# Recognition of ThiS by an antibody Fv

The target was the sulfur carrier protein ThiS from Chloroflexota.

Target sequence: MSIIEIERCKQLILNVTINGELRQFSKEILLPELLKNLGVNERFIAIAYNGSVLRREEIGSVTLKDGDILELVRPVGGG

Starting Fv, numbered sequentially along each chain: VH: QVQLQESGPGLVEPSGTLSLTCAVSGGSIGDGDILTWVRQTPGTGLEWIGEIYLDGSTKYNPSLKSRVTISVDKSKNQFSLKLSSVIAADTAAYYCARTIPGREIKYYWGQGTLVTVSS VL: DIQMTQSPSSLSASVGDRVSITCRASQNVFKSLNWYQQKPGKAPKLLINAASTLQSGVPSRVSGSGSGTDFTLTISSLQSEDFATYYCQQDQSTPVTFGQGTKVEIK

A model of the two together, with the target as the first chain:
């Protein structure tokens, strides 16, 4: 393993902004995994990903990248 | 007050299609609402069948996924269940349910309807 | 899939008794755990959502506790209307799953 490969393994940092607050991760993370780590039940929230509201079916296919912005909001229900 | 009422045939022939409708009254189905079907038998207990959102997204129990379709008709304030290729093990009480998200999450269940799969 | 295991499967108790029902999830469900009461011929009735949040109209003798994988429903002084079957349910992830139920019977 080269010195470059070792340095890449040790220093992968992703910066993701969540509800205006910067969070750092040591590896790529899927959105469902991030939500679990935050203790958030995705069934009860709306998610804006880089300014676009995700459909429920899209949540599972999002891999967070450096510089991504998430807004997690409780929707106002019917009635 | 919000109420849910299941309707549909109570008897379905084997290999046929079970078809149920849930009529929602007392309030309009909203964007964040979770519209759910659950069934119950003495042998298997309570089993989540699946759910639908107004954005058209669905999630189904993997054990039933190949046979299940859930749909919503916002203009009629209704959602429905179709279960194809039914067998005797699909005999159950079927419930519709609605979860309204918010600061206070609200849960509503229909009364349930028995569907028997028999020739 | 997240398996939900209730204990006990049944219990016998008298009016005035304190009863506790446990529910164990096979994976972390955080606080996404609901408790239902069901009487014969009726739909399940939600008692507790989010592990400990009491639903409107549910008497204060009913309480829920726990997080993660271990949860408890407690009825502090059993009343005649509390004889029923109780179910836990996780709604953290799909498929949504229920415990097998706990029947509370009069002694």
């Amino acid at each position: 393993m080269s010195i470059i490969e070792i340095e890449r393994c040790k220093q992968l940092i992703l910066n993701v902004t969540i509800n205006g607050e910067l969070r750092q991760f040591s590896k790529e993370i899927l959105l469902p995994e991030l939500l679990k780590n935050l203790g958030v039940n995705e069934r009860f929230i709306a998610i804006a990903y880089n300014g676009s509201v995700l459909r429920r079916e899209e949540i599972g296919s999002v891999t967070l990248k450096d510089g991504d912005i998430l807004e997690l909001v409780r929707p106002v229900g019917g009635g | 007050q919000v109420q849910l009422q299941e309707s549909g045939p109570g008897l379905v022939e084997p290999s046929g299609t079970l078809s149920l409708t849930c009529a929602v009254s007392g309030g309009s189905i909203g964007d964040g609402d979770i519209l759910t079907w659950v069934r119950q038998t003495p042998g298997t207990g309570l089993e989540w069948i699946g759910e639908i959102y107004l954005d058209g997204s669905t999630k189904y129990n993997p054990s039933l996924k190949s046979r299940v379709t859930i749909s919503v008709d916002k203009s009629k304030n209704q959602f429905s269940l179709k279960l194809s290729s039914v067998i005797a093990a699909d005999t159950a009480a079927y419930y519709c349910a609605r979860t309204i998200p918010g600061r206070e999450i609200k849960y509503y269940w229909g009364q349930g309807t028995l569907v028997t799969v028999s020739s | 899939d997240i398996q939900m295991t209730q204990s006990p499967s049944s219990l016998s108790a008298s009016v005035g008794d304190r009863v506790s029902i446990t529910c164990r999830a096979s994976q972390n469900v955080f606080k996404s755990l609901n408790w239902y009461q069901q009487k014969p011929g009726k739909a399940p009735k939600l008692l507790i959502n989010a592990a400990s949040t009491l639903q409107s109209g549910v008497p204060s003798r009913v309480s829920g506790s726990g997080s993660g994988t271990d949860f408890t429903l407690t009825i502090s002084s059993l009343q005649s209307e509390d004889f029923a079957t109780y179910y836990c349910q996780q709604d953290q992830s799909t498929p949504v799953t229920f415990g097998q139920g706990t029947k509370v019977e009069i002694k």

All structures and binding effects described here were predicted computationally, and none was measured.

## CDR-H2 and the loops around F44

The first mutant, H:S57->K/H:Y107->H, was predicted to be strongly deleterious. Heavy-chain H:S57 had rested against target R56 and hydrogen-bonded to the backbone of target E57, while H:Y107 only grazed target F44. Lysine beside an arginine may have been repelled, but the mutant had no reliable pose in which to check this.

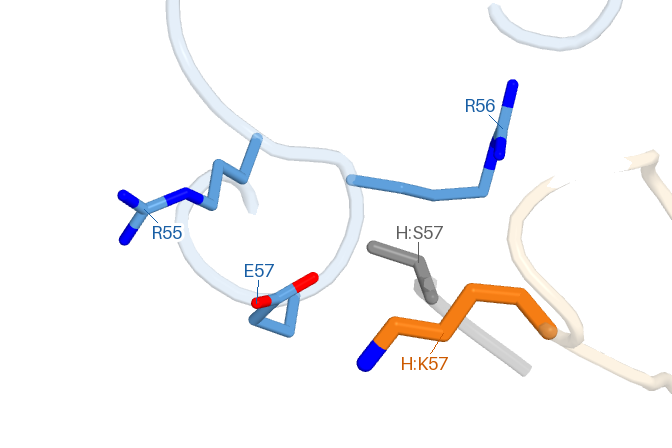
The H:S57->K swap near target R55, R56 and E57, with the old side chain gray, the new one orange and target residues blue. In every panel, a dashed line is a polar contact in that particular model; a bond that most other predictions lack is treated as absent in the text.

H:G27->S/H:S57->Y/L:S32->H was computed to be unfavorable relative to the starting design, still the incumbent. H:G27 had brushed target G79, and light-chain L:S32 had hydrogen-bonded to target N41. All three swaps added bulk, so crowding was plausible, although the binding mode was uncertain.

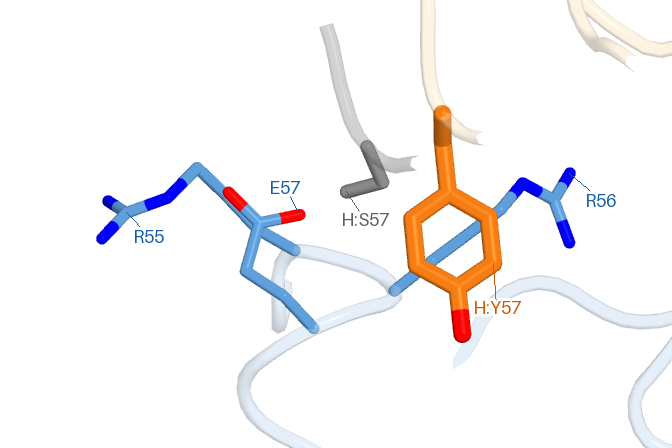
H:S57->Y beside target R55, R56 and E57.

For H:I34->D/L:D91->E, the prediction was strongly deleterious. H:I34 had packed against target R43 and F44. L:D91 had formed a salt bridge with R43, backbone hydrogen bonds with N41 and R43, and a contact with F44. A carboxylate near the aromatic ring or a lengthened salt-bridge partner could have disturbed this cluster, and no dependable complex emerged.

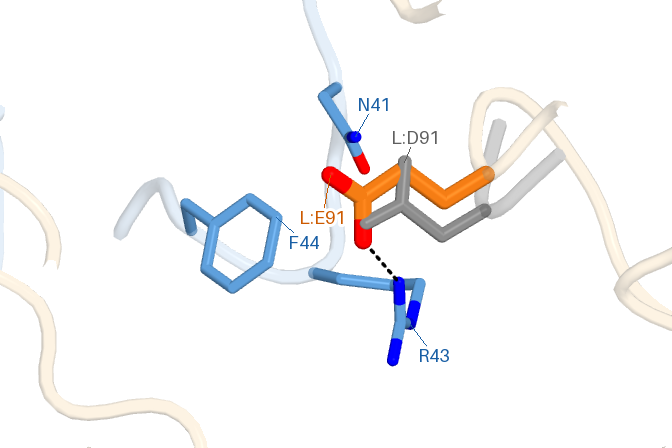
L:D91->E with target N41, R43 and F44.

H:S57->F/H:Y107->L came out as unfavorable in the calculation. Phenylalanine lacked the hydroxyl of the serine that had bonded to the E57 backbone, and leucine replaced a marginal neighbor of F44. With the pose unresolved, neither swap could be singled out.

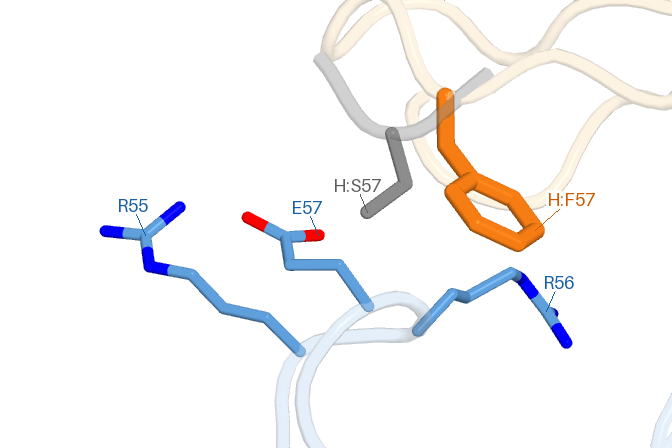
H:S57->F next to target R55, R56 and E57.

A strongly deleterious effect was predicted for H:I34->T/H:S57->D/L:F30->I. The mutant, which could not be placed reliably, trimmed the side chain lying on R43 and F44, put an acid near E57, and removed the L:F30 ring from target K36 and G39. Any of these could have contributed.

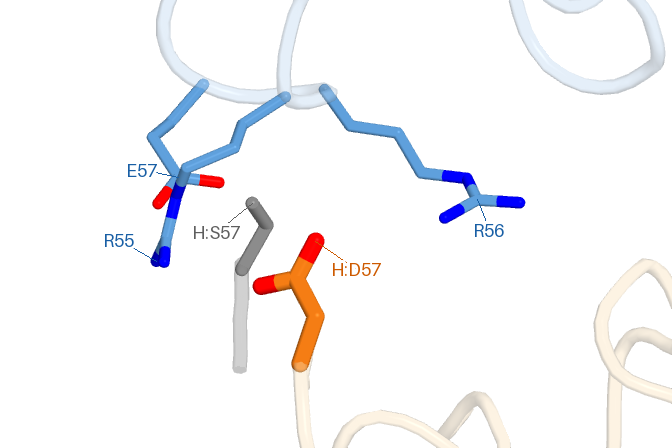
H:S57->D alongside target R55, R56 and E57.

## CDR-L3 and the surrounding loops

L:Q92->M was predicted to be neutral. Glutamine had lightly touched target K36, V40, N41 and R43, whereas methionine packed against K36 and N41. Elsewhere, H:D55 and H:S57 lost their hydrogen bonds to the backbones of R56 and E57, perhaps offsetting the closer fit. The incumbent was retained.

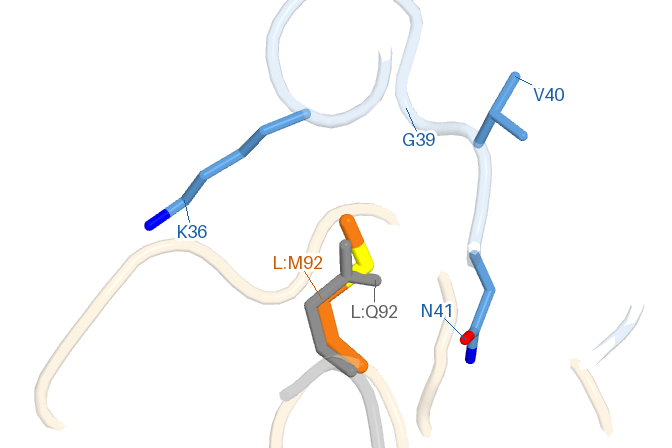
L:Q92->M among target K36, G39, V40 and N41.

The single swap L:D91->R was computed to be strongly unfavorable. It put a long cation where aspartate had paired with R43, and the model no longer settled on a pose. Loss of the salt bridge, compounded by repulsion, was the likely cause.

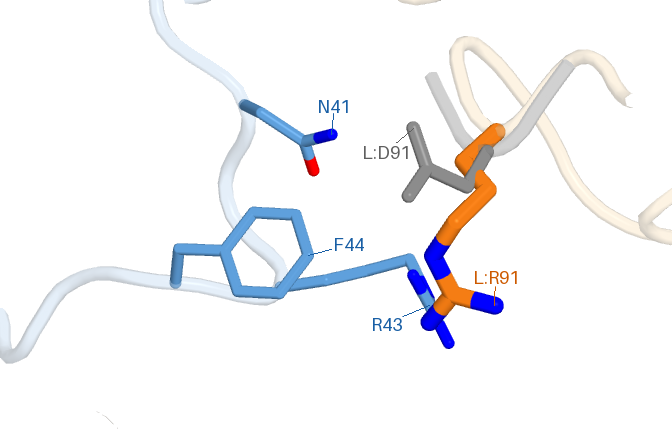
L:D91->R laid onto the earlier design's pose, with target N41, R43 and F44.

With H:I34->L/L:S32->K, the computed effect was strongly unfavorable. Leucine kept the hydrophobicity but changed the shape presented to R43 and F44, while lysine replaced the small partner of N41 with a long, charged one. No trustworthy structure was available to separate the two effects.

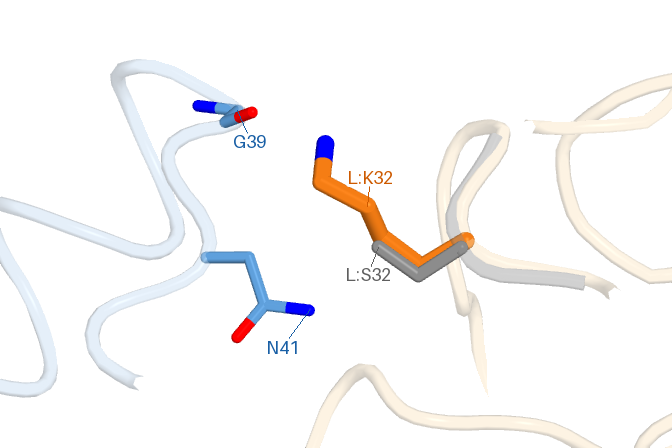
L:S32->K superimposed on the earlier design's pose, near target G39 and N41.

H:D33->F/H:S57->A/H:Y107->G was predicted to be deleterious. The swaps removed the carboxylate that had hydrogen-bonded to the backbone of target G78, the hydroxyl near E57 and the ring bordering F44. Lost polar contacts were a reasonable explanation, though the geometry remained in doubt.

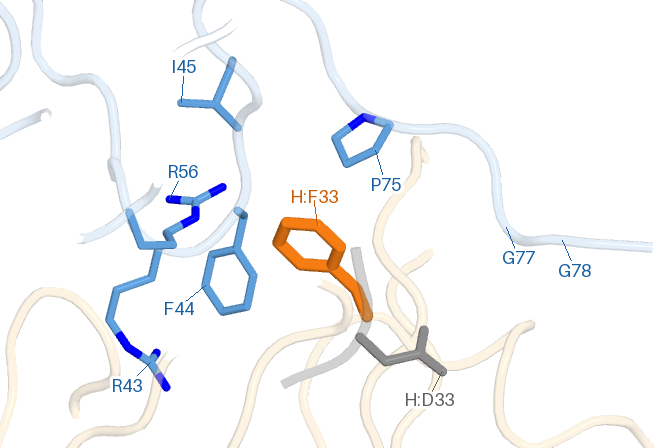
H:D33->F with target R43, F44, I45, R56, P75, G77 and G78.

The calculation found H:D55->N/L:Q92->G neutral. Asparagine gave up the hydrogen bond to the R56 backbone and merely brushed target R55, glycine stayed loosely near K36 and N41, and L:D91 stopped packing on F44. New hydrogen bonds may have compensated: H:G32 with target V76 through their backbones, H:Y53 with the R43 backbone, and H:S57 with E57. Neither swap was kept.

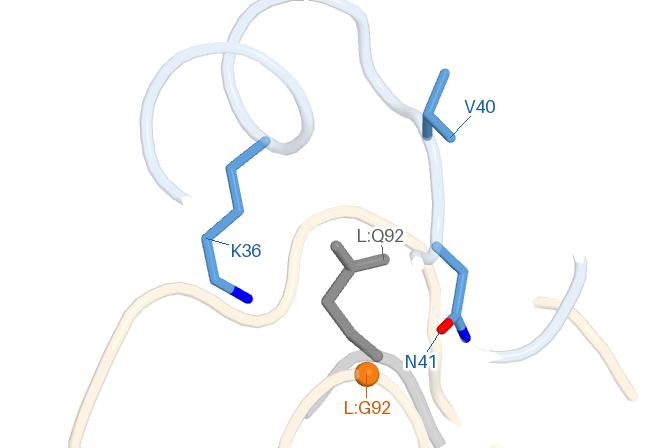
L:Q92->G near target K36, V40 and N41.

On its own, L:D91->S was predicted to be strongly deleterious. Serine was small and polar but could not form the salt bridge with R43, and the mutant lacked a convincing pose. Together with the arginine result, this suggested that the negative charge itself mattered.

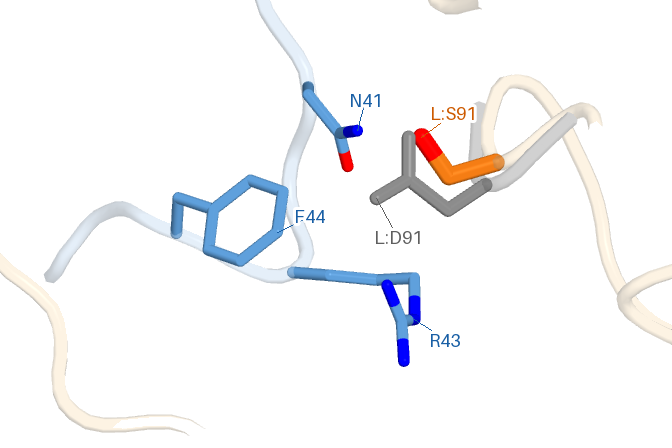
L:D91->S placed on the earlier design's pose, with target N41, R43 and F44.

## The CDR-H2 flank, CDR-H3 and the CDR1 loops

H:K59->F was computed to be strongly favorable and became the incumbent. Lysine had formed a salt bridge with target E42, whereas phenylalanine packed against R56 and E57. H:T58 also gained a backbone hydrogen bond to E57, and H:R98 bonded to the G79 backbone. An exposed salt bridge is often worth little in water, and a ring covering these long side chains apparently offered more.

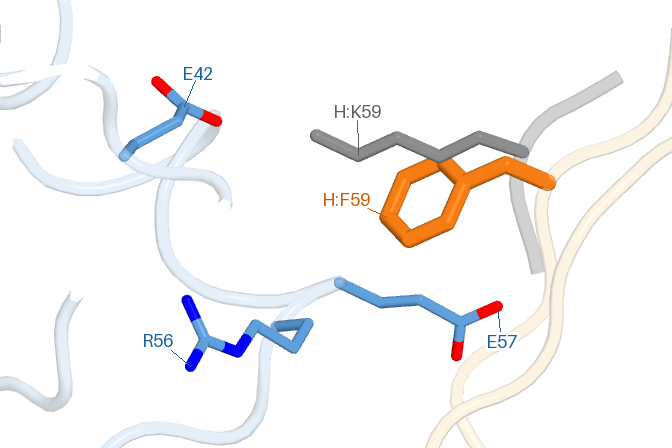
H:K59->F with target E42, R56 and E57.

Added to this incumbent, H:I29->F/H:R103->E/L:S32->D was predicted to be beneficial, and all three swaps were carried forward. H:R103 had sat close to the like charge of target R74, and glutamate removed that apparent repulsion while making only slight contact. L:D32 kept the hydrogen bond to N41 and added packing against it. H:F29, like the isoleucine before it, just skimmed G78. The individual contributions were not isolated.

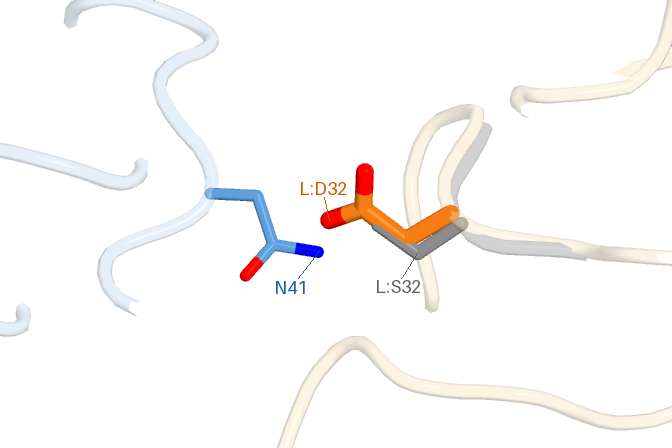
L:S32->D beside target N41.

H:S28->K/L:F30->N was computed to be favorable and became the next incumbent. H:K28 preserved the backbone-to-backbone hydrogen bond with G79. L:N30 traded ring packing on K36 for a hydrogen bond to its backbone, and neighboring L:N28 gained packing and a backbone hydrogen bond with K36. The visible gains lay in the light chain, but a contribution from lysine could not be excluded.

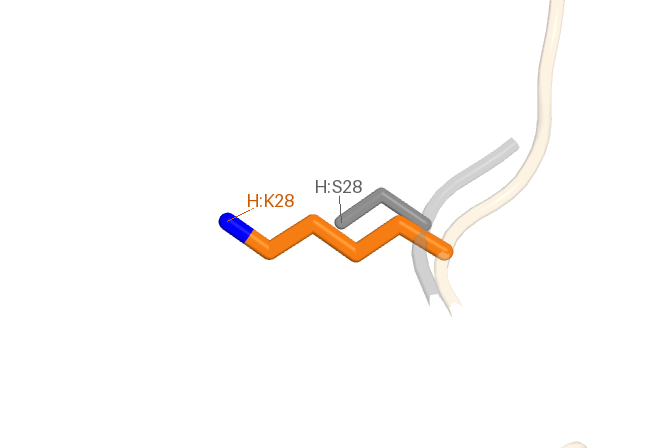
H:S28->K, with no target residue near enough to be drawn.

The prediction for H:D55->V/H:F59->V/L:T94->V was strongly deleterious, and the incumbent stood. The Fv adopted a different pose. H:D55 had packed on R55 and hydrogen-bonded with R55 and R56, but H:V55 instead packed on target L72 and made a backbone hydrogen bond to target N19. H:V59 found no stable partner. L:T94 had grazed R43, whereas L:V94 packed on R74 and V76 and paired with the backbones of target P75 and G77. These contacts apparently could not replace the original grip on R55–E57.

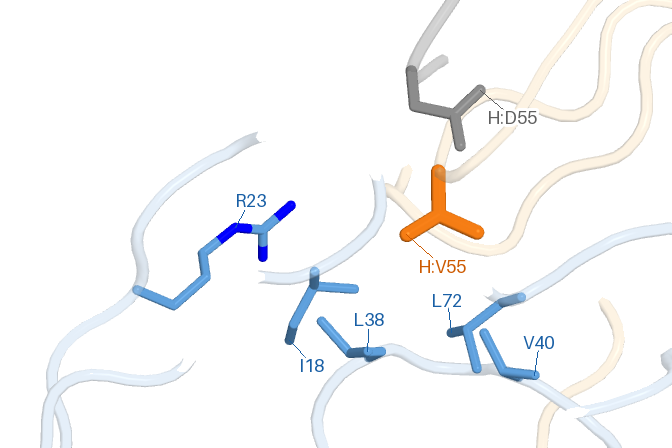
H:D55->V with the old binder laid onto the new pose, showing target I18, R23, L38, V40 and L72.

## CDR-H1 and the target's C-terminal tail

H:G26->Y was predicted to be neutral and was not adopted. Tyrosine, like glycine, made only glancing contact with G79, so the ring found little use. The distant hydrogen bond between L:D32 and N41 disappeared without an evident penalty.

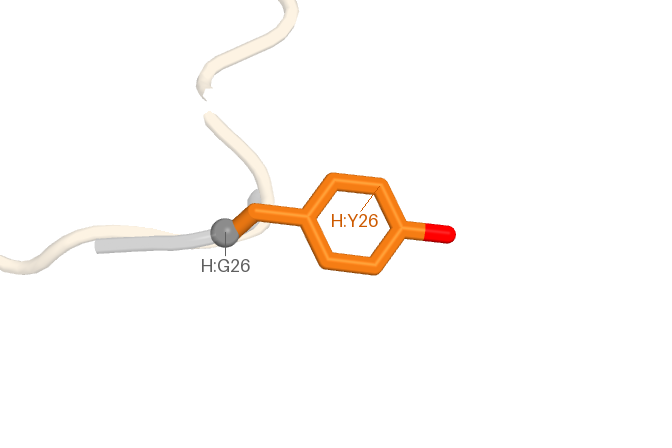
H:G26->Y, with no target residue within drawing range.

A neutral effect was computed for H:K28->M/H:G30->Q/H:G56->P, leaving the incumbent in place. H:M28 lost the G79 bond, H:Q30 remained loosely against V76–G78, and H:P56 lost the glycine's faint contacts with R55 and E57. The backbone bonds from H:D31 and H:G32 to V76 also vanished, as did the bond from H:D33 to G78. New packing of H:P101 and L:D91 on F44 may have balanced these losses.

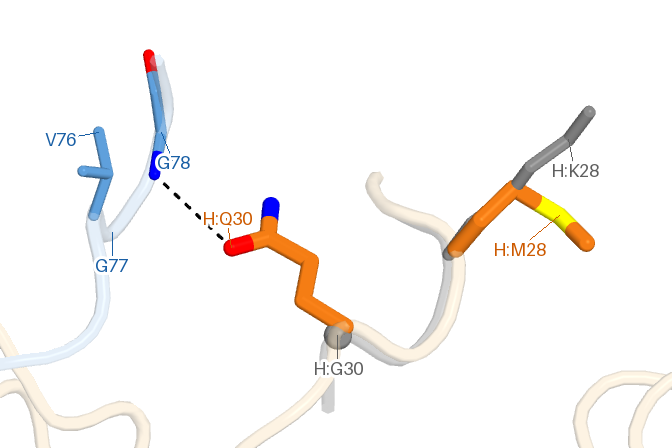
H:G30->Q and H:K28->M with target V76, G77 and G78.

H:I34->T, this time alone, was predicted to be neutral and was not kept. Isoleucine had packed on R43 and F44, while threonine only brushed R43. That packing thus seemed dispensable in this incumbent, although the same need not have held in the starting design.

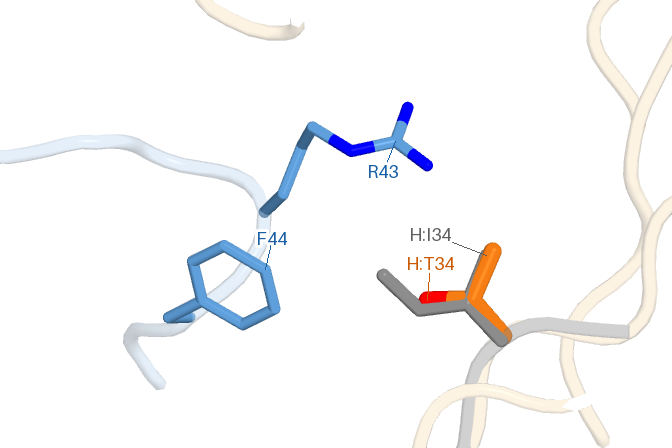
H:I34->T next to target R43 and F44.

## The assembled interface

The best design carried H:S28->K/H:I29->F/H:K59->F/H:R103->E/L:F30->N/L:S32->D. Its interface was modelled with confidence, and the combined swaps were computed to be strongly favorable relative to the start.

Final sequence: VH: QVQLQESGPGLVEPSGTLSLTCAVSGGKFGDGDILTWVRQTPGTGLEWIGEIYLDGSTFYNPSLKSRVTISVDKSKNQFSLKLSSVIAADTAAYYCARTIPGEEIKYYWGQGTLVTVSS VL: DIQMTQSPSSLSASVGDRVSITCRASQNVNKDLNWYQQKPGKAPKLLINAASTLQSGVPSRVSGSGSGTDFTLTISSLQSEDFATYYCQQDQSTPVTFGQGTKVEIK

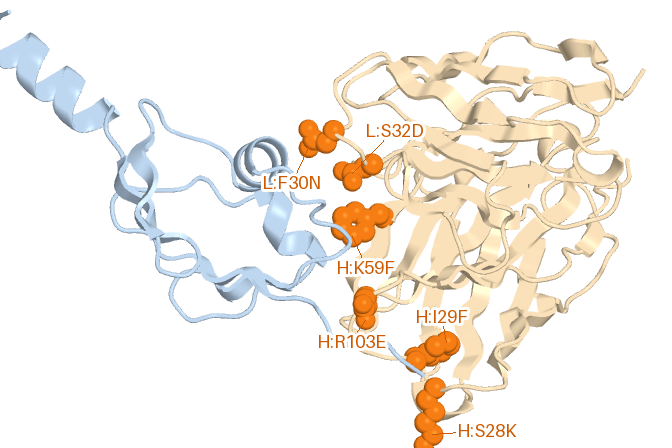
The final complex, with the target pale blue, the binder pale orange and side chains that differ from the start as orange spheres.

The predictions favored acidic partners for target R43, supplied by L:D91 and H:E51, with H:T99 and H:I105 packing on neighboring F44. At target R55–E57 they favored an aromatic residue at H:59, the clearest single gain, alongside H:Y53 and the small polar H:D55 and H:S57. Every mutant that altered H:57 fared worse, although each carried other swaps.

Short polar side chains at L:30 and L:32 appeared to suit target K36 and N41, and an acid at H:103 appeared preferable to a base near R74, with the evidence again coming from combined swaps. The target's P75–G79 tail, rich in glycine, was held through backbone hydrogen bonds from CDR-H1 and H:R98 and through packing by H:I100 and H:P101. The swaps tried at H:26, H:30, H:56 and L:92 offered no predicted gain.

The predictions argued most firmly against removing or reversing the charge at L:91. More tentatively, they disfavored large or positive side chains at H:57 and L:32, and replacing the contacts of H:55 and H:59 with valines.